The target is a gamma-glutamylcyclotransferase from Ulvibacterium. The site is a tyrosine-rich patch of loops, bordered by helices and strands, and the binder is a 122-residue nanobody. Everything here about structure and binding is computed, and none of it comes from an assay.

Target: MEYLFTYGTLQENEIQLNLFKRKLKGDKDILKGYLLSKNRVYGRYPTVSKTDDTLDSVIGMAYELTPLELKKADAYEGEGYERHRVVLASGKTAWAFMERLD

Starting nanobody: EVQLQASGGGFVQPGGSLRLSCAASGSTSGINQMGWFRQAPGKEREFVSAISLGSDPFSYYADSVKGRFTISRDNSKNTVYLQMNSLRAEDTATYYCAPWVPQLFVSEYDYWGQGTQVTVSS

Structure prediction before any mutation:
């Protein structure tokens, strides 16, 4: 089983049922040392970015899912995102989607 | 900068059809997915449908429109379409197109262009 930390539309029941055919088990969690940027419009993607301030944090949801379900999340997030391994405040090691900066 | 223009709205009787267009001009660099959204009077804006613009096209539909609406694209014209069939009174709304961003909830979009009005009544 894998963990996915999400701060976006993957939290919505309709999206989960469409992608995974089930509602994922998830809990509120915190990604410390990052800031959420959702002020972008047109050609930029909301993302979380590592900062110099260890007091920065992002509130989101950590969902338990299978490796196959994680690949479905990759397709949903699309080419503008890539996932990175993070450690959450709960101690869980999880994936988080961040803007691809290639 | 990109400019998105939604058009094709109108008046139609229940059971009728309309086709909406979303034409993009200017720079479309960095836009990977396009979405249709709608807002009825007195209601919050809601997601309708989205389509990828890449080489592996895929599309999503809100449950309320599945089977009745079809999203499509013509990349040579930088245009996305919404074919709306079997229209019902509850489809009456202003329809908007915008880049669809998976990490951005509908309430978090900070800019909307002008929409196109769809009115379904007898």
């Amino acid at each position: 089983m894998e963990y996915l930390f999400t701060y976006g539309t993957l939290q919505e029941n309709e999206i989960q049922l469409n992608l995974f055919k089930r509602k994922l088990k998830g809990d509120k969690d915190i990604l410390k040392g990052y800031l959420l940027s959702k002020n972008r419009v047109y050609g930029r993607y909301p993302t979380v970015s590592k900062t110099d301030d260890t007091l920065d944090s992002v509130i989101g949801m950590a969902y338990e899912l299978t490796p196959l379900e994680l690949k479905k999340a990759d397709a949903y997030e699309g080419e503008g995102y890539e996932r990175h391994r993070v450690v959450l405040a709960s101690g869980k090691t999880a994936w988080a989607f961040m803007e691809r900066l290639d | 900068e990109v400019q998105l223009q939604a058009s094709g709205g109108g008046f139609v009787q229940p059971g009728g059809s309309l086709r909406l267009s979303c034409a993009a001009s200017g720079s479309t660099s960095g836009i990977n997915q396009m979405g249709w959204f709608r807002q009825a009077p007195g209601k919050e804006r809601e997601f309708v449908s989205a389509i990828s613009l890449g080489s592996d096209p895929f599309s999503y539909y809100a449950d309320s429109v599945k089977g009745r609406f079809t999203i499509s694209r013509d990349n040579s014209k930088n245009t996305v379409y919404l074919q709306m069939n079997s229209l019902r009174a509850e489809d009456t709304a202003t329809y908007y197109c915008a880049p669809w961003v998976p990490q951005l909830f509908v309430s978090e979009y900070d800019y909307w262009g002008q929409g196109t009005q769809v009115t379904v009544s007898s």

Numbering runs sequentially along each chain, with no antibody scheme. Each step changes the template, meaning the best design so far, and is compared with it.

## Step 1: Q33E

Problem: The binder's Q33, in CDR1, only grazes the target's Y76, E77 and G78. What does Q33E do?

Solution: The variant ranks far worse, with no reliable pose, and is dropped. A negative charge beside the target's E77 may be the trouble.

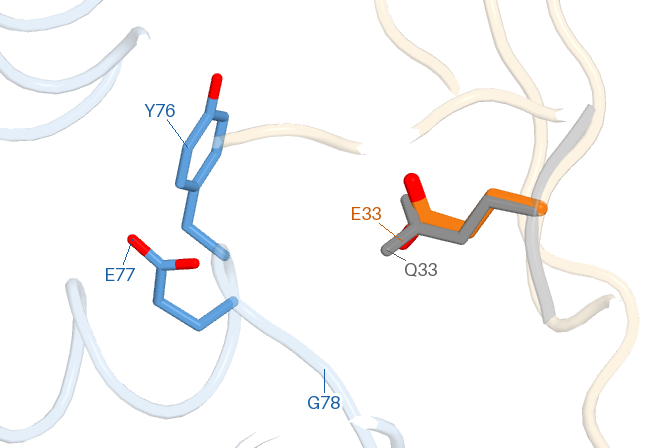
Q33E overlaid on the template's pose near Y76, E77 and G78, with the old side chain gray, the new one orange and target residues blue. These views use one predicted model apiece and draw its polar contacts as dashes; a bond that most other predictions lack is treated as absent in the text.

## Step 2: G30W

Problem: G30 in CDR1 hydrogen-bonds through its backbone to the target's Y45. How does G30W fare?

Solution: Predicted affinity is higher, and this becomes the template. W30 keeps the bond and lies against the target's Y42, G43 and Y45, though the binder's Q103 loses touch with P46. The large ring probably covers aromatic surface that glycine left bare.

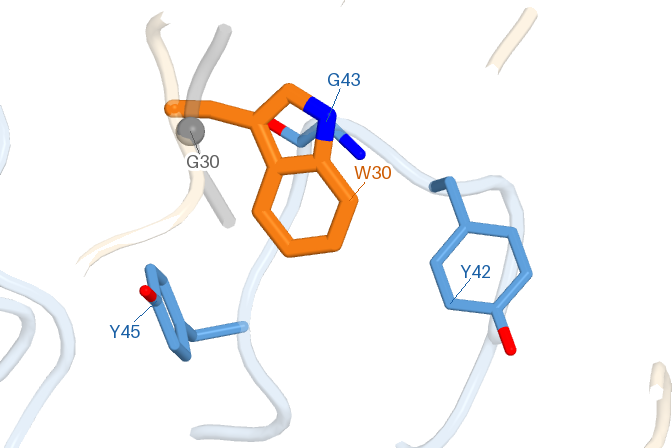
G30W with the target's Y42, G43 and Y45.

## Step 3: Y111F

Problem: Y111 in CDR3 rests against the target's Y42 and makes a backbone hydrogen bond to it. What follows from Y111F?

Solution: The change is predicted to be tolerated, without gain, so the template stays. F111 keeps the packing but not the bond, suggesting that neither the bond nor the hydroxyl matters much.

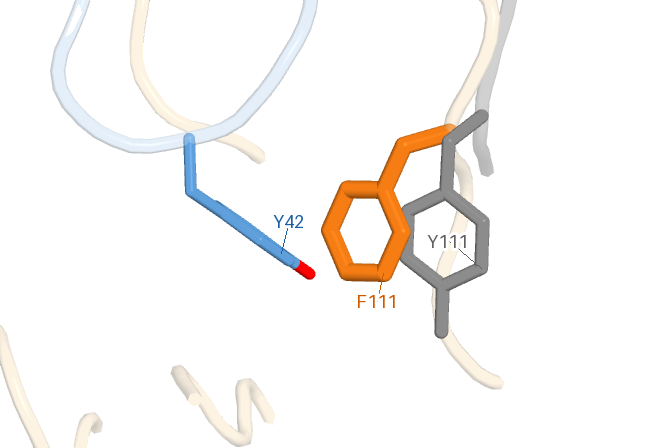
Y111F beside the target's Y42.

## Step 4: N32S

Problem: N32 in CDR1 touches the target's Y45 and E79, hydrogen-bonding to Y45 through backbone and side chain. How does N32S compare?

Solution: It ranks about the same and is not kept. S32 stops packing against Y45 but retains the hydrogen bonding and the E79 contact, so a smaller polar residue seems sufficient.

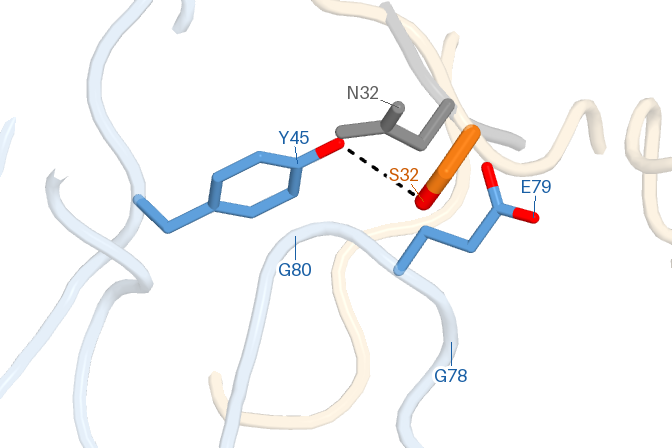
N32S with the target's Y45, G78, E79 and G80.

## Step 5: P57D, V101D and S107G

Problem: V101 in CDR3 sits against the target's Y45 and P46, while P57 in CDR2 and S107 in CDR3 make no lasting contact. What do P57D, V101D and S107G do together?

Solution: Predicted binding is stronger, and all three enter the template. D101 touches P46 and Y81 and hydrogen-bonds to Y81, while D57 and G107 make no stable contact. The binder's P102 gains contact with Y81 and Q103 regains P46, but N32, Q33 and Q103 each give up a hydrogen bond. The bond to Y81 may help, though no single change can be credited.

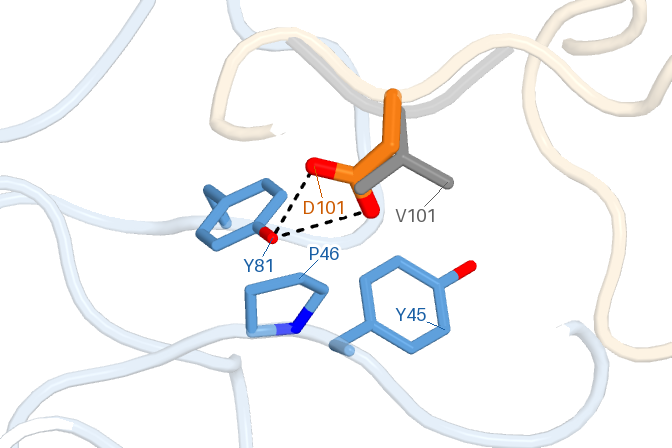
V101D with the target's Y45, P46 and Y81.

## Step 6: P102E

Problem: P102 in CDR3 hydrogen-bonds through its backbone to the target's T9 and nestles against Y76, E77 and Y81. What happens with P102E?

Solution: Predicted affinity is much lower, the pose is uncertain, and proline stays. Its ring likely both shapes the loop and fits between the tyrosines, whereas glutamate is flexible and brings a like charge toward E77.

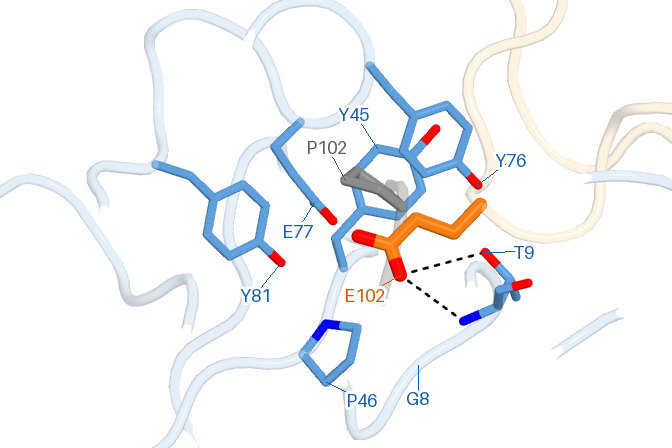
P102E among the target's T9, Y76, E77 and Y81.

## Step 7: S55G and P102I

Problem: S55 in CDR2 hydrogen-bonds to the target's E79, and P102 meets T9, Y76, E77 and Y81. How do S55G and P102I fare?

Solution: The pair ranks far worse, cannot be placed with confidence, and is discarded. Isoleucine is nonpolar but lacks proline's backbone constraint, and glycine removes a hydroxyl. Either could be responsible.

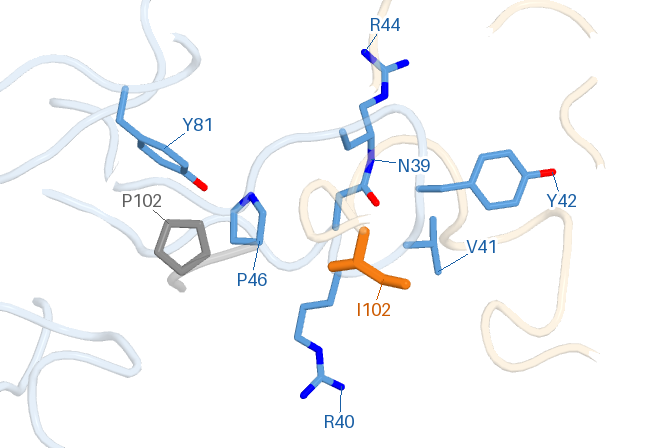
P102I overlaid on the template's pose, with target residues including Y42, P46 and Y81.

## Step 8: Q33L and Y111F

Problem: Q33 now hydrogen-bonds to the backbone of the target's Y76, and Y111 has no lasting contact. What comes of Q33L with Y111F?

Solution: The combination is predicted to be severely damaging, with no dependable pose, so the template stands. Y111F was tolerated on an earlier template, which casts suspicion on Q33L. Neither leucine nor the glutamate of step 1 can donate a hydrogen bond as glutamine's amide does.

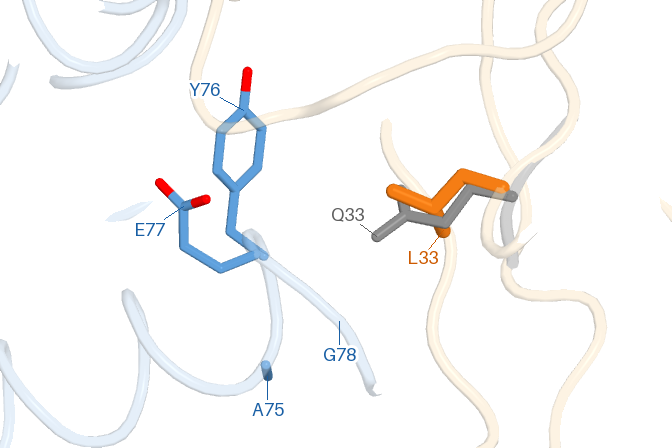
Q33L overlaid on the template's pose near the target's A75, Y76, E77 and G78.

## Step 9: N32L, F58V and Y111M

Problem: N32 touches and hydrogen-bonds to the target's Y45, F58 in CDR2 lies against L19, A75 and Y76, and Y111 has no steady partner. What do N32L, F58V and Y111M do?

Solution: Predicted binding is far weaker and the pose is unresolved, so none is kept. Losing a polar group at 32 or an aromatic ring at 58 could hurt, but the effects cannot be separated.

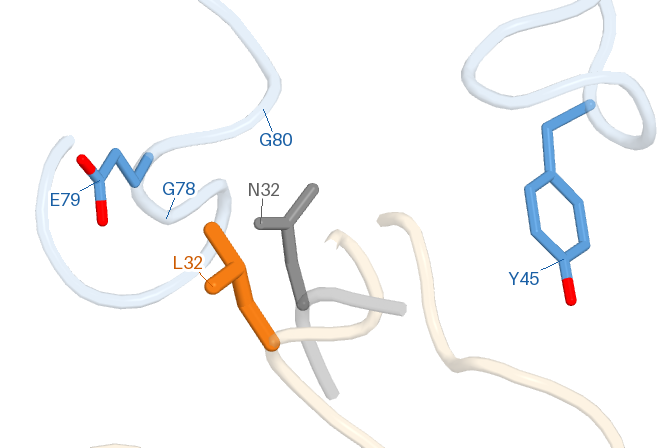
N32L with the target's Y45, G78, E79 and G80.

## Step 10: D56P

Problem: D56 in CDR2 sits near the target's E79, a like charge. How does D56P turn out?

Solution: It ranks far worse, without a trustworthy pose, and D56 remains. Charge does not explain this, since the change removes a repulsion. Proline may instead distort CDR2.

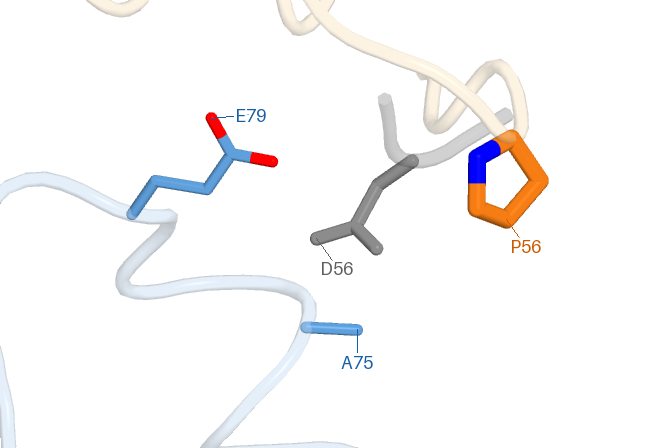
D56P overlaid on the template's pose near the target's A75 and E79.

## Step 11: Q103R

Problem: Q103 in CDR3 fits against the target's Y7, P46 and Y81 and hydrogen-bonds to E77. What is the effect of Q103R?

Solution: Predicted affinity is much lower, no clear pose emerges, and glutamine stays. Arginine could in principle pair with E77, but it is probably too long for this enclosed spot.

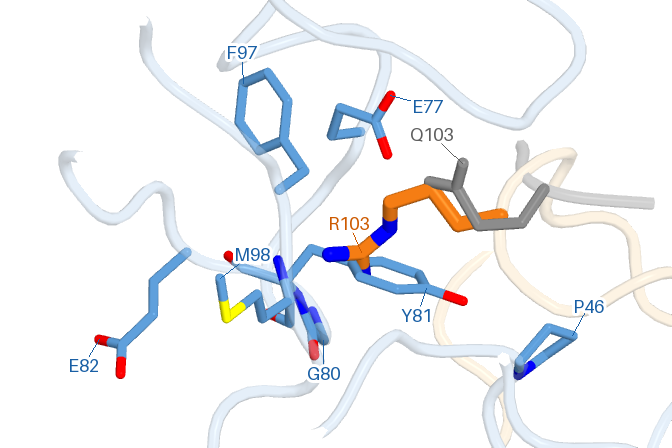
Q103R overlaid on the template's pose, with target residues including P46, E77, Y81 and F97.

## Step 12: N32S and W100V

Problem: N32 touches and hydrogen-bonds to the target's Y45, and W100 in CDR3 leans on Y76. How do N32S and W100V compare?

Solution: Together they are predicted to be advantageous, and both join the template. S32 only brushes E77 and G78, and V100 has no stable contact, so the contacts do not explain the gain. N32S alone was neutral earlier, hinting that less bulk at 100 helps, but W100V is not tested separately.

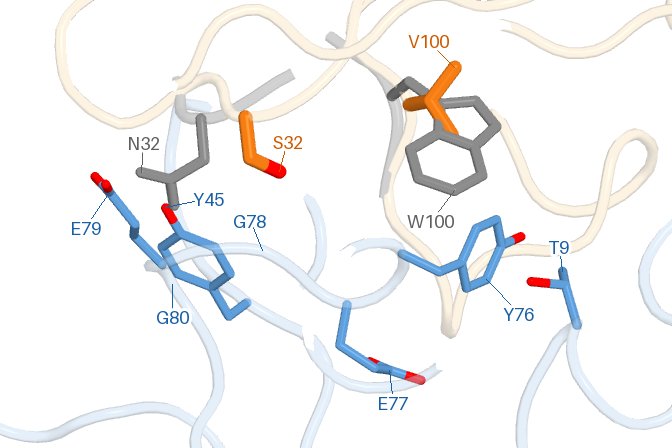
N32S and W100V with target residues including Y45, Y76, E77 and G78.

## Step 13: D101Y, P102L and L104D

Problem: In CDR3, D101 meets the target's P46 and Y81, P102 meets T9, Y76, E77 and Y81, and L104 touches R40 and P46. What follows from D101Y, P102L and L104D?

Solution: The variant ranks far worse, has no reliable pose, and is set aside. Replacing P102 is a plausible cause given step 6, though the other changes may contribute.

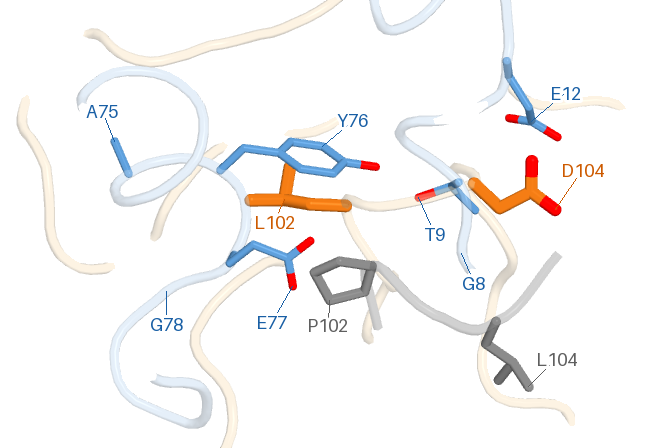
P102L and L104D overlaid on the template's pose, with target residues including T9, E12, Y76 and E77.

## Step 14: D101F

Problem: D101 touches the target's P46 and Y81 and hydrogen-bonds to Y81. What does D101F do?

Solution: Predicted binding is stronger, giving a new template. F101 lies against Y42 and Y45 instead. The binder's V2 and P99 gain contact with Y42, and S32's backbone bonds to Y45. Packing a ring against these tyrosines seems worth more than the bond to Y81.

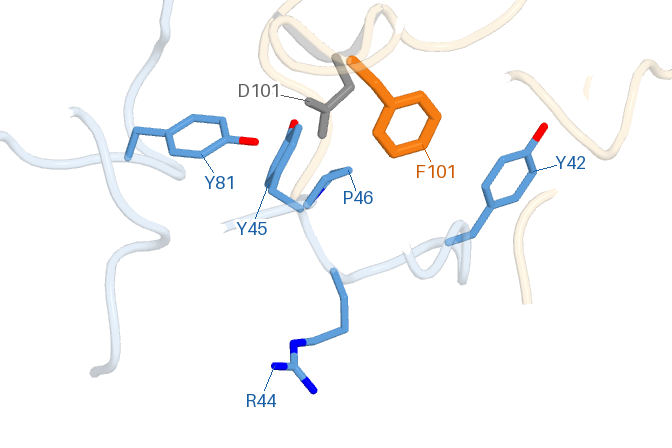
D101F with the target's Y42, R44, Y45, P46 and Y81.

## Step 15: S32D, P99Y and Y111P

Problem: S32's backbone bonds to the target's Y45, while P99 and Y111 in CDR3 both touch Y42. How do S32D, P99Y and Y111P fare?

Solution: Predicted affinity is lower, and the template holds. D32 keeps the bond, packs against Y45, G78 and E79 and bonds to E79's backbone, but sits near that residue's like charge. Y99, P111 and the binder's V2 all lack contact with Y42, and contacts shift around CDR2. Uncovering Y42, perhaps along with the repulsion, may outweigh the gains.

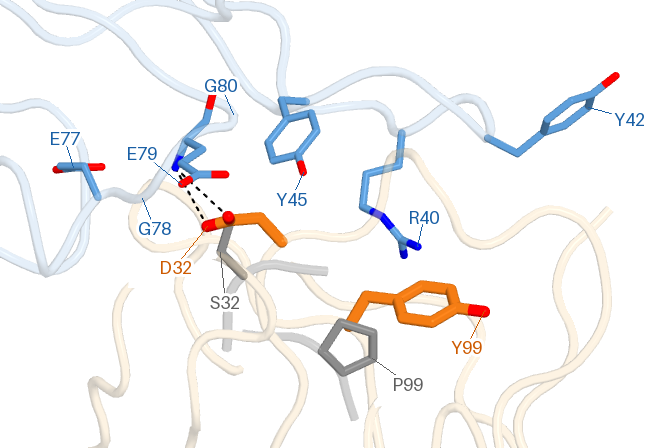
S32D and P99Y with target residues including Y42, Y45, G78 and E79.

## Step 16: V100S

Problem: V100 only skims the target's Y45. What happens with V100S?

Solution: The change is predicted to be highly damaging and is dropped. S100 makes no lasting contact, the pose moves, and the binder's V2, P99 and F101 all lose Y42. A nonpolar residue here, whether valine or the earlier tryptophan, may support CDR3's shape in a way serine cannot.

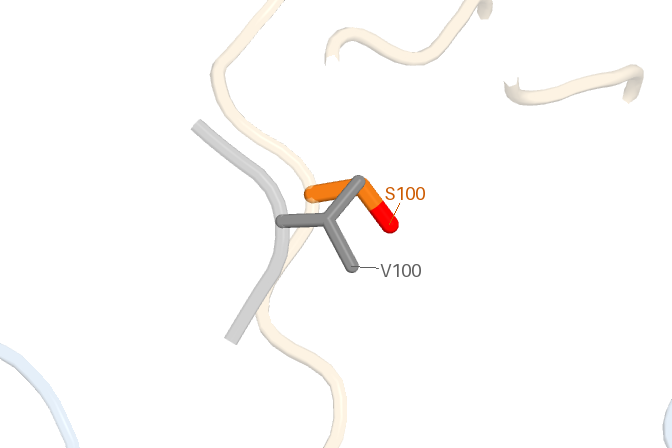
V100S, with no target residue close enough to be drawn.

## Step 17: F105L

Problem: F105 in CDR3 covers the target's G8, T9 and E12. How does F105L compare?

Solution: It ranks far worse, so F105 stays. L105 only grazes T9 and E12. The binder's Q103 loses its packing on G8 and E108 its packing on K38, although D63 gains contact with E14 and F101 with P46. A broad, flat ring probably suits this surface better than a branched chain.

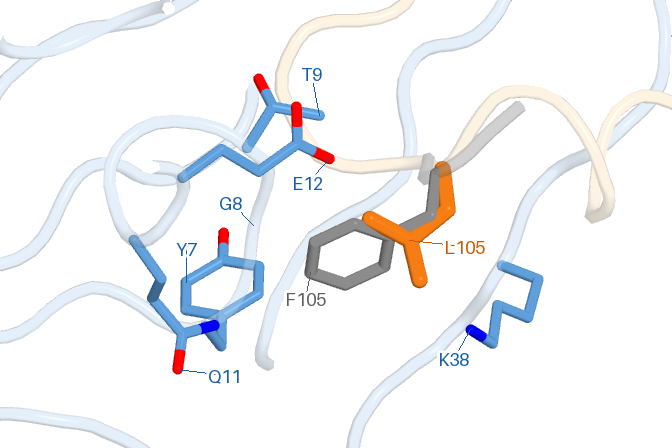
F105L with target residues including G8, T9, E12 and K38.

## Step 18: P102A and L104M

Problem: P102 bonds to the target's T9 and touches Y45, Y76, E77 and Y81, while L104 touches K38 and P46. What comes of P102A with L104M?

Solution: Predicted binding is far weaker, the pose is in doubt, and neither is kept. The result fits a need for proline at 102, but L104M may share the blame.

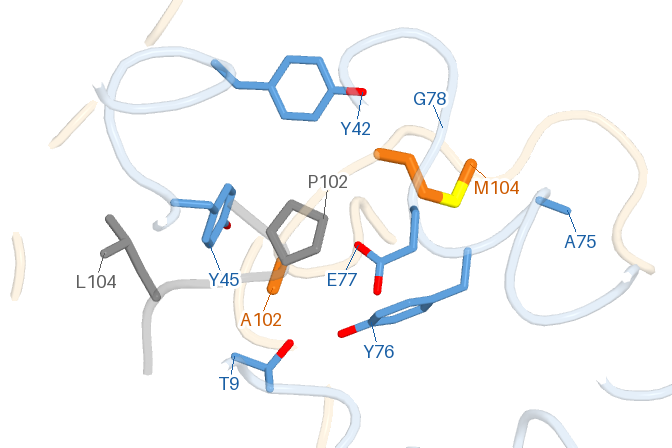
P102A and L104M with target residues including T9, Y45, Y76 and E77.

## The final design

The best design is the template from step 14, carrying G30W, N32S, P57D, W100V, V101F and S107G relative to the start. It ranks far better than the starting nanobody, and its interface is predicted with confidence.

Final nanobody: EVQLQASGGGFVQPGGSLRLSCAASGSTSWISQMGWFRQAPGKEREFVSAISLGSDDFSYYADSVKGRFTISRDNSKNTVYLQMNSLRAEDTATYYCAPVFPQLFVGEYDYWGQGTQVTVSS

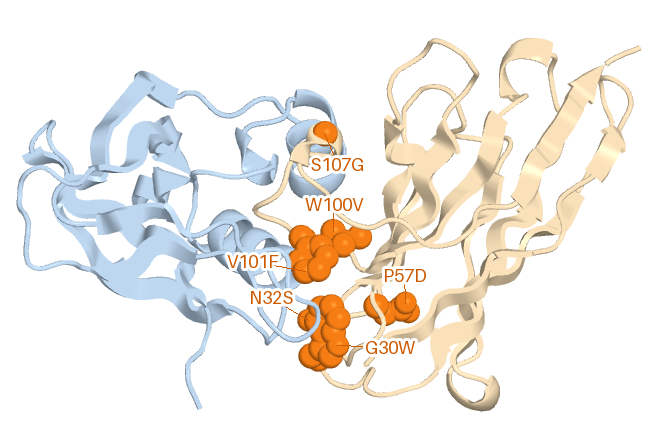
The final complex, with the target pale blue, the binder pale orange and side chains that differ from the start as orange spheres.

## What this target wants

The predictions favor aromatic cover for the target's Y42 and Y45, supplied by the binder's W30 and F101, with V2, P99 and Y111 also around Y42. In the heart of CDR3, they favor proline at 102 against T9, Y76 and Y81, glutamine at 103 bonding to G8 and E77, and phenylalanine at 105 over G8, T9 and E12. Position 100 appears to want a compact nonpolar side chain, even with little target contact.

Toward the edges, the favored design has glutamine at 33 bonding to the backbone of Y76, and a small polar residue at 32. F58 and Y60 also lie against Y76, and E108 and D110 form salt bridges with the target's K38 and R40, though none of these is tested alone.

The predictions argue against glutamate at 33 or 102 near the target's E77, proline at 56, serine at 100, arginine at 103 and leucine at 105. Every variant that replaces P102 ranks far worse, as do both that replace Q33.